Editing a minibinder against a DUF3577 domain-containing protein

The target was a DUF3577 domain-containing protein from Rhizobiaceae.

Target sequence: MTKEFTDLQGLAVGQVWQHKNGNCYEIYDFTNLEAGRQDEYPTTVSYRNIHTGAPYSRKVSRWAGSFTRREDLEKNNELTILVSALVGGETVTRSYQLKGLRAACIDQAKAKFAEELGEVDRWVFINTTGKTVHKIEKVVSNG

Starting binder sequence: GIISFYVPNVKNPYVVEQLNMMLADEMGKQSGVMLPDIRFRDGVLNLTIDVDLSSKEARKFLRRLRKFLREQ

This is the structural model for those sequences.
């Protein structure tokens, strides 16, 4: 079964854009991606000030004309993310070498781990500096 | 080179968390320890890593890792 999703007009997690007010922001998420619900649940882009970390959101349709892409500020980092998760009674740790800012790398690691190992009960993400990325516990709603 | 460990009858419920931290810290030093794969179920631990055996620092870590695993 295929769901239709909103055209994000080239926007993607990990991009850095400069608003006409001069501030620069990193895109870290989107909401309400299904195309058939725009009038009640418009698709939004979530972004944060790269200096202060302050988060914002707006409709994707309100992005063009207000922002200019700043690829020069998109750090081309290679990060190693360790993912440790409980999968069907087995605790598994794997590592991934990924490109992008930390949030984008965590999203990529989640996706690759899930593709390889299936749905997981909880996540722990650790970058190679020994810092624990916040535990993300996913409660699976089984109905 | 690829090195694998099989450790049965592990009673320490924190063994994977402790390994994750040891490995992440060592990988951050870029000493030549890479690509850990840890599997733990029912007291049985399987660990595989890729270690640059020409690196003195990586070999020191490997000795520390072996000691830790023996104590489990």
């Amino acid at each position: 079964m295929t769901k239709e999703f909103t055209d994000l007009q080239g926007l993607a997690v990990g991009q850095v854009w400069q608003h006409k007010n001069g501030n620069c922001y990193e895109i870290y998420d989107f909401t309400n991606l299904e195309a058939g619900r725009q009038d009640e649940y418009p698709t939004t882009v979530s972004y944060r000030n790269i200096h202060t970390g302050a988060p914002y959101s707006r409709k994707v349709s309100r992005w063009a004309g207000s922002f200019t892409r700043r690829e020069d500020l998109e750090k081309n980092n290679e990060l190693t993310i360790l993912v440790s998760a409980l999968v069907g009674g087995e605790t598994v740790t794997r590592s991934y070498q990924l490109k992008g800012l930390r949030a984008a790398c965590i999203d990529q690691a989640k996706a690759k781990f899930a593709e390889e190992l299936g749905e997981v009960d909880r996540w722990v993400f650790i970058n190679t500096t020994g810092k624990t990325v916040h535990k993300i516990e996913k409660v699976v709603s089984n109905g | 080179g690829i090195i694998s460990f099989y450790v049965p009858n592990v009673k320490n419920p924190y063994v994977v968390e402790q390994l994750n931290m040891m490995l992440a810290d060592e990988m951050g030093k870029q000493s030549g320890v890479m690509l850990p794969d840890i599997r733990f179920r029912d007291g049985v631990l399987n660990l595989t890593i890729d270690v640059d055996l020409s690196s003195k620092e990586a070999r020191k870590f490997l000795r520390r890792l072996r000691k830790f695993l023996r104590e489990q």

All structures and outcomes below came from computational prediction and were not tested experimentally.

The first variant, R41L, was predicted to weaken binding greatly. Arg41, on the binder's second strand, had lain against the target's Glu90 and hydrogen-bonded to the backbone of Gly88 in the adjoining loop. Leucine kept the Glu90 contact but lost the hydrogen bond. A purely hydrocarbon side chain probably suited this patch of carboxylate and backbone poorly.

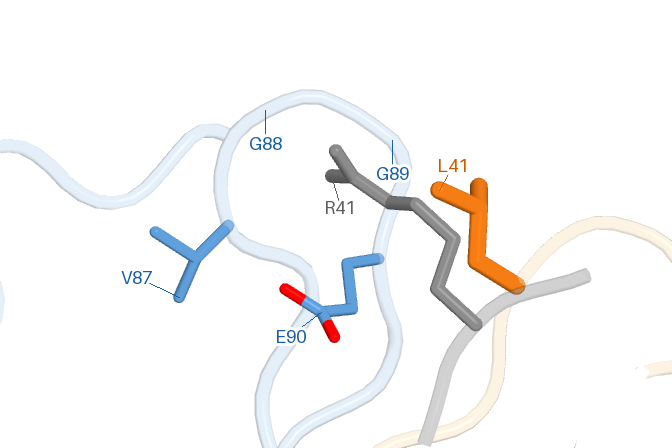
R41L beside target residues Gly88, Gly89 and Glu90, with the old side chain in gray, the new one in orange and the target's residues in blue. Here and below, any dashes link polar atoms that lie close in one sampled model; a bond that most other predictions lack is treated as absent in the text.

Combining N20D, A24R and D37A also weakened predicted binding sharply, and the binder could no longer be placed reliably. In its first helix, Asn20 had hydrogen-bonded to the target's Ser84 and Thr93, while Ala24 had grazed Leu82 and Asn127. On the second strand, Asp37 had formed a salt bridge with target Arg94. Losing a hydrogen-bond donor, adding bulk and removing the salt bridge could each have contributed.

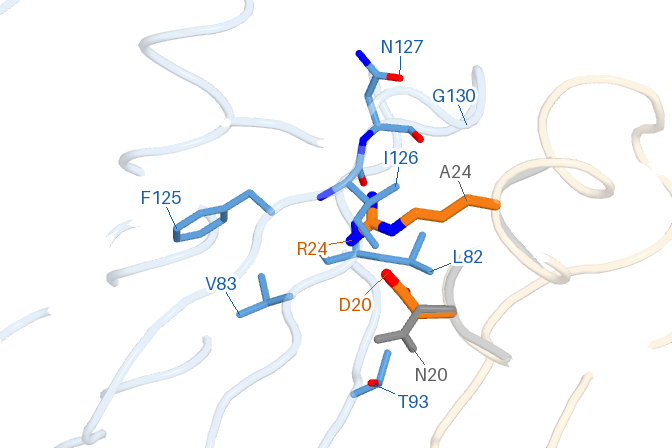
N20D and A24R laid onto the parent's pose, near target Leu82, Thr93, Ile126 and Asn127.

D37E was predicted to strengthen binding, and this variant became the parent sequence, the base for subsequent edits. Glutamate preserved the salt bridge with target Arg94 and also rested against that residue, plausibly because its extra methylene gave it more reach. The first helix's contacts shifted too: Asn20 packed against target Phe125 in place of Thr93 and Ile126, Ala24 settled against Asn127, and Met27 left Leu82.

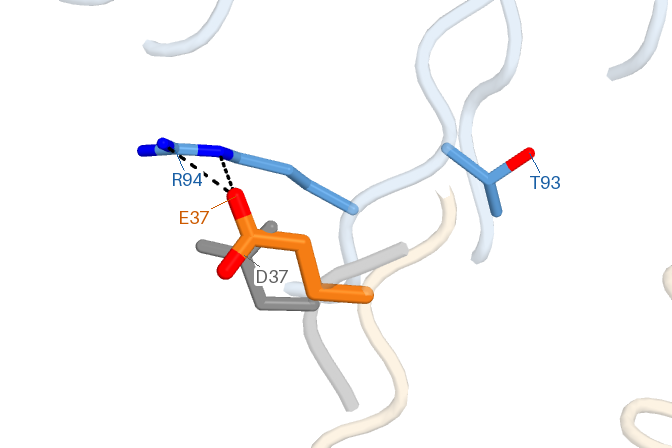
D37E with target Thr93 and Arg94.

With R39L, predicted binding fell steeply and no dependable placement remained. Arg39, on the second strand, had lain across the target's Glu90 and Val92 and formed a salt bridge with Glu90. It also sat near the like charge of target Arg94, but the result suggested that pairing with Glu90 was worth more than relieving that repulsion.

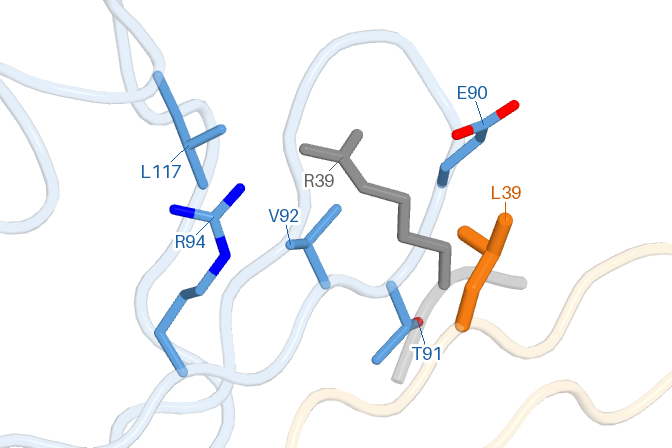
R39L near target Glu90, Val92 and Arg94.

N20W, G28T and R41H together were predicted to weaken binding severely, leaving the binder's position uncertain. Tryptophan put a large ring where Asn20 had hydrogen-bonded to target Ser84 and Thr93. Threonine added a branched side chain where Gly28, in the first helix, had skimmed target Thr129 and Gly130. Histidine was shorter than the arginine that had reached target Gly88. Crowding was a possible cause, but no edit could be singled out.

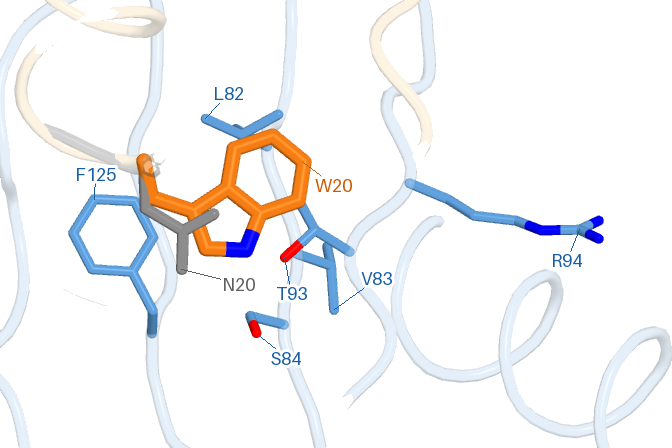
N20W laid onto the parent's pose, near target Ser84, Thr93 and Phe125.

R41Q left predicted binding about the same, and the parent sequence was kept. Glutamine lost the hydrogen bond to target Gly88 but lay against Gly89 and Glu90, while the binder's Asn20 moved back toward Thr93 and Ile126. Neither that hydrogen bond nor a positive charge therefore seemed essential at position 41. Leucine's poor showing more likely reflected its branched, nonpolar character.

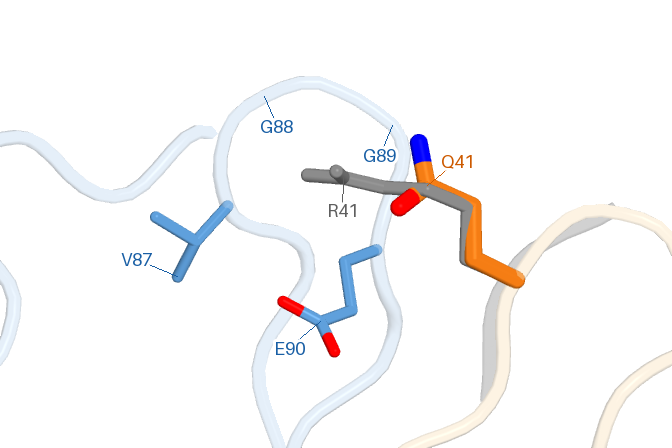
R41Q beside target Gly88, Gly89 and Glu90.

E17D likewise made no appreciable difference to predicted binding and was not adopted. Glu17, in the first helix, had no consistent partner on the target, and aspartate only brushed Val124. Shortening the side chain while keeping its charge apparently disturbed little.

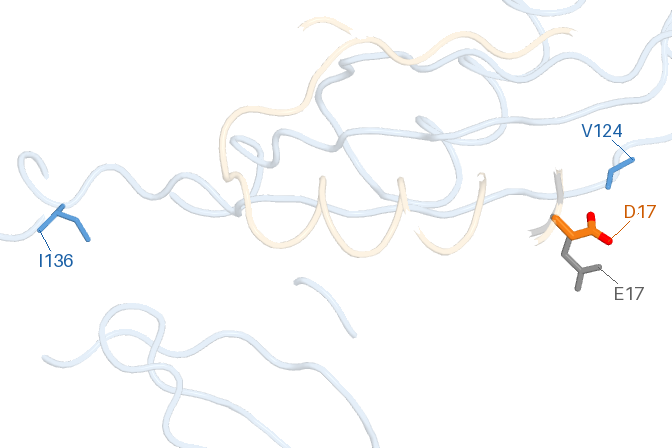
E17D near target Val124 and Ile136.

The pair G28D and F40V was predicted to weaken binding substantially. Asp28 skimmed target Thr129 and Gly130 as glycine had. On the second strand, Val40 retained phenylalanine's backbone hydrogen bond with target Thr91, and the binder's Arg41 even gained a salt bridge to Glu90. These contacts did not explain the decline, which might have come from the added charge or the missing aromatic ring.

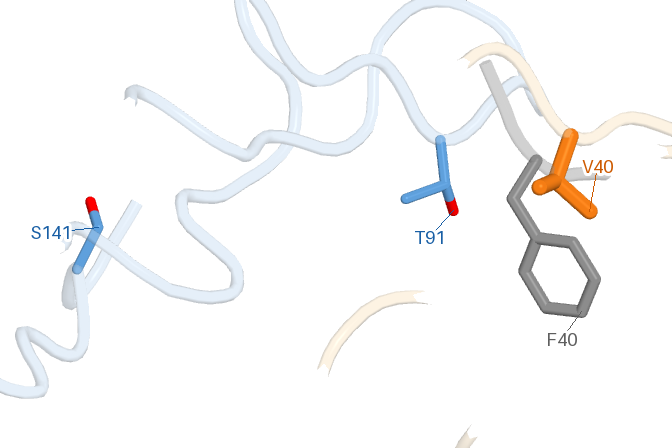
F40V with target Thr91 and Ser141.

I38M weakened predicted binding. Ile38, in the middle of the second strand, had paired backbone to backbone with target Thr93 and packed against it, and methionine did both as well. The contacts gave no clear reason for the loss. Isoleucine branches at its beta carbon and favors strand geometry, so it may have held this pairing more steadily.

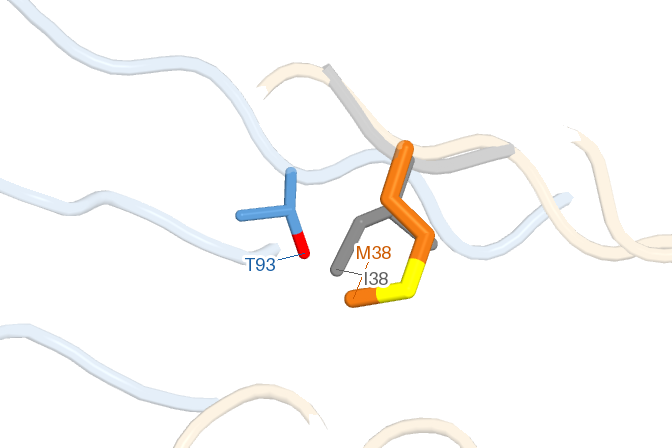
I38M against target Thr93.

For E37R, I38V and R39I together, the prediction was much weaker binding, with no trustworthy arrangement of the complex. Position 37 now carried the same charge as its former target partner, Arg94, and position 39 could no longer form a salt bridge with Glu90. Valine also offered Thr93 less surface than isoleucine had. Undoing the charge pairing was a likely cause, although the edits were not separated.

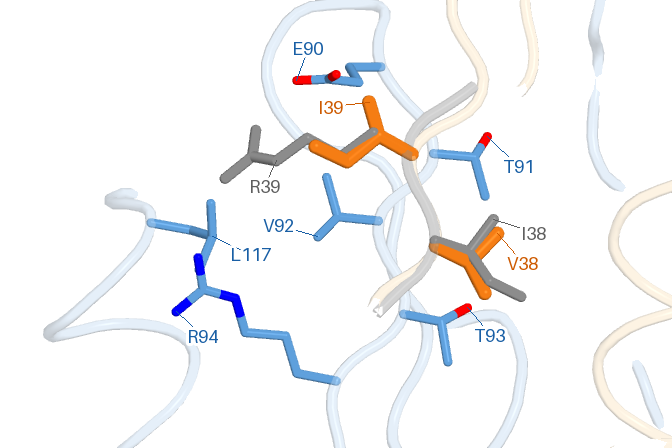
I38V and R39I laid onto the parent's pose, near target Glu90, Val92, Thr93 and Arg94.

E17K with R41K was predicted to weaken binding. Lys17, like the glutamate before it, made no lasting contact with the target. Lys41 lost the hydrogen bond to target Gly88 and lay against Gly89 and Glu90. Since glutamine had made the same contacts without penalty, they did not account for the result. Either the charge reversal at 17 or lysine's different head group at 41 could have been responsible.

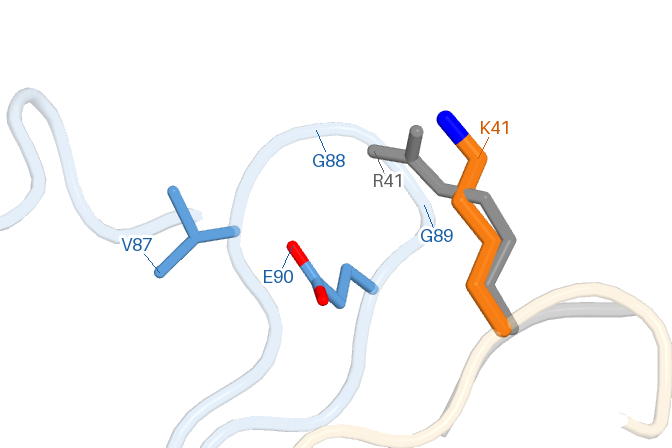
R41K beside target Gly88, Gly89 and Glu90.

I38Y produced a large drop in predicted binding. Tyrosine maintained the backbone pairing and packing with target Thr93 and added a hydrogen bond to it, while the binder's Pro36 gained a backbone hydrogen bond with Ser95. However, the binder's Asn20 lost its own bond to Thr93. The ring may have crowded this shared site, and, like methionine, tyrosine lacked beta branching. New hydrogen bonds did not guarantee a better design.

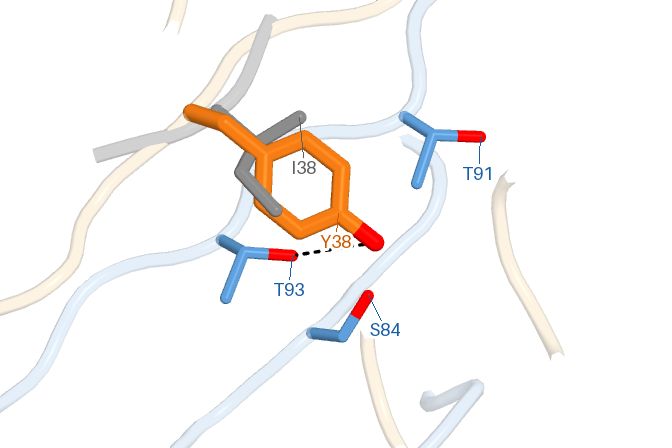
I38Y among target Ser84, Thr91 and Thr93.

A24S combined with F40V was predicted to bind far more weakly. Serine turned alanine's packing against target Asn127 into a hydrogen bond. Val40 again kept the backbone link to Thr91, and the binder's Arg41 again formed a salt bridge with Glu90. Two large losses now shared F40V, hinting that the ring mattered, perhaps by supporting the binder's own fold. That edit was never tried alone, however.

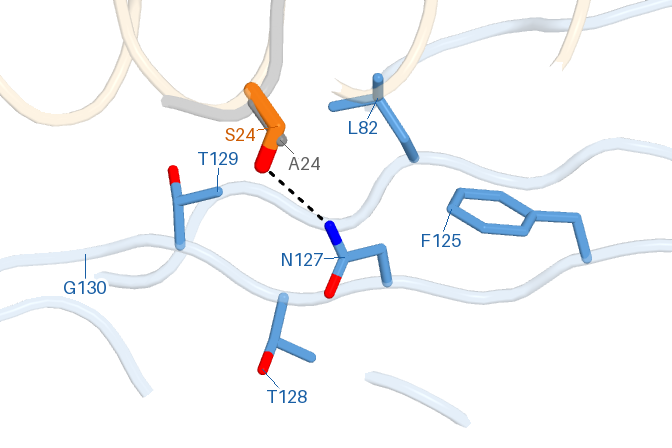
A24S near target Leu82, Phe125, Asn127 and Thr129.

G28A, P36K and S54E together strengthened predicted binding and gave the new parent sequence. Ala28 still only skimmed target Thr129 and Gly130. Lys36 grazed Thr93 through Ser95, where proline had packed against Ser95, and position 54, in a binder loop, stayed clear of the target. The gains appeared elsewhere: the binder's Met27 and Leu35 met Leu82, and Met34 met Gln97, although Val16 left Thr91 and Asn20 lost its bond to Ser84. Alanine generally steadies a helix and removing proline frees a strand's backbone, so the binder may have seated differently, but no edit could be credited individually.

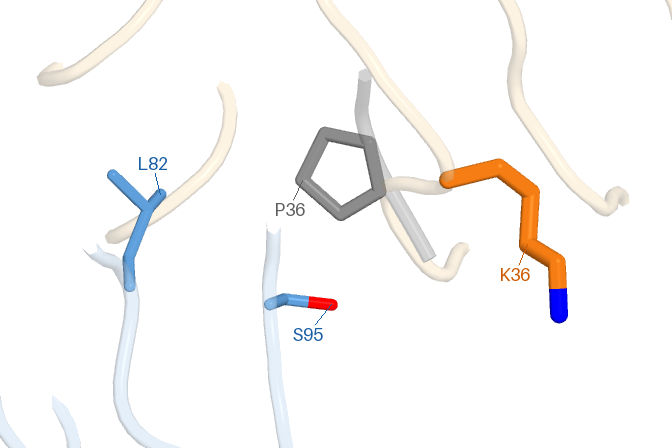
P36K near target Leu82 and Ser95.

M34F with E37A was predicted to weaken binding. Phe34, on the second strand, touched target Ser95 as well as Gln97, and the binder's Val16 and Asn20 recovered their earlier contacts. Ala37, however, gave up the salt bridge and packing with target Arg94. That loss was the likelier cause, consistent with the gain from D37E, though an effect of phenylalanine could not be excluded.

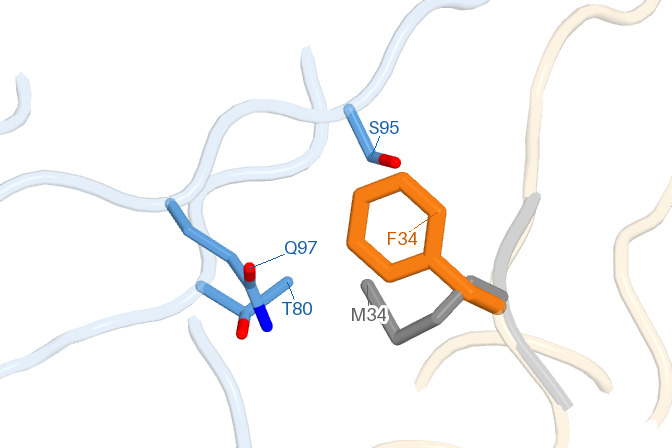
M34F near target Thr80, Ser95 and Gln97.

F40Y and L47V jointly strengthened predicted binding, and both were carried forward. Tyr40 kept an aromatic ring and the backbone hydrogen bond to target Thr91. Position 47, on the binder's third strand, had no regular target contact before or after. The new contact lay elsewhere, between the binder's Ala28 and target Thr129, so the benefit may have come indirectly through adjustments within the binder.

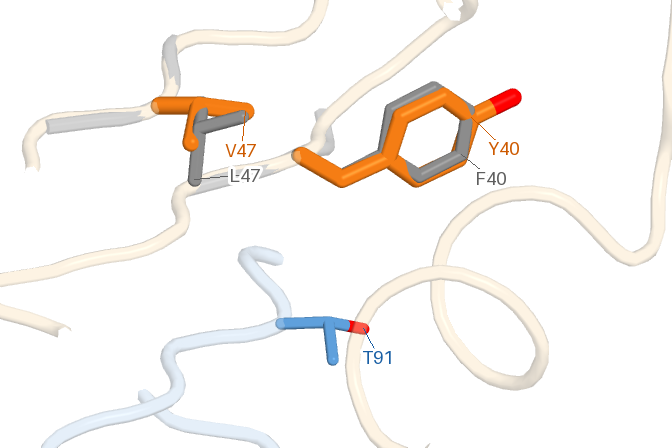
F40Y and L47V, with target Thr91.

This variant was the best overall, carrying G28A, P36K, D37E, F40Y, L47V and S54E. It was predicted to bind much more strongly than the starting design, with a confidently modelled interface.

Final binder sequence: GIISFYVPNVKNPYVVEQLNMMLADEMAKQSGVMLKEIRYRDGVLNVTIDVDLESKEARKFLRRLRKFLREQ

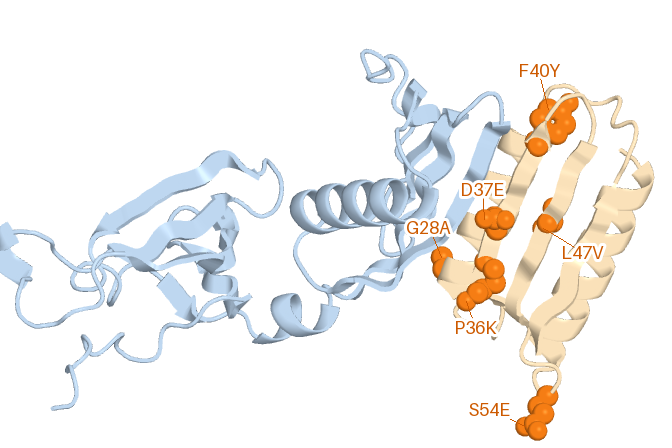
The whole final complex, with the target in pale blue, the binder in pale orange and side chains that differ from the start as orange spheres.

The predictions favored a binder strand paired with the target strand running from Glu90 to Gln97, with binder positions 38 and 40 bonding to the backbones of Thr93 and Thr91. Side chains mattered even where those bonds survived. Isoleucine did better at 38 than methionine or tyrosine, and the best designs kept an aromatic ring at 40. Complementary charges flanked position 38, with Glu37 facing target Arg94 and Arg39 facing Glu90. Position 41 suited arginine or glutamine, polar side chains able to reach toward the target's glycine loop.

The binder's first helix supplied the other main surface. In the final model, Asn20 hydrogen-bonded to target Thr93 and joined Met21 against Phe125, the small Ala24 and Ala28 fitted against Asn127 and Thr129, and Glu17 formed a salt bridge with Lys135. Met27 and the strand's Leu35 provided nonpolar contact with target Leu82. The predictions argued against leucine at 39 or 41 and against replacing Ile38 with a longer or bulkier residue. Less certainly, because the edits came in groups, they also disfavored valine at 40, losing the acid at 37, and bulky or charged replacements at 20, 24 and 28.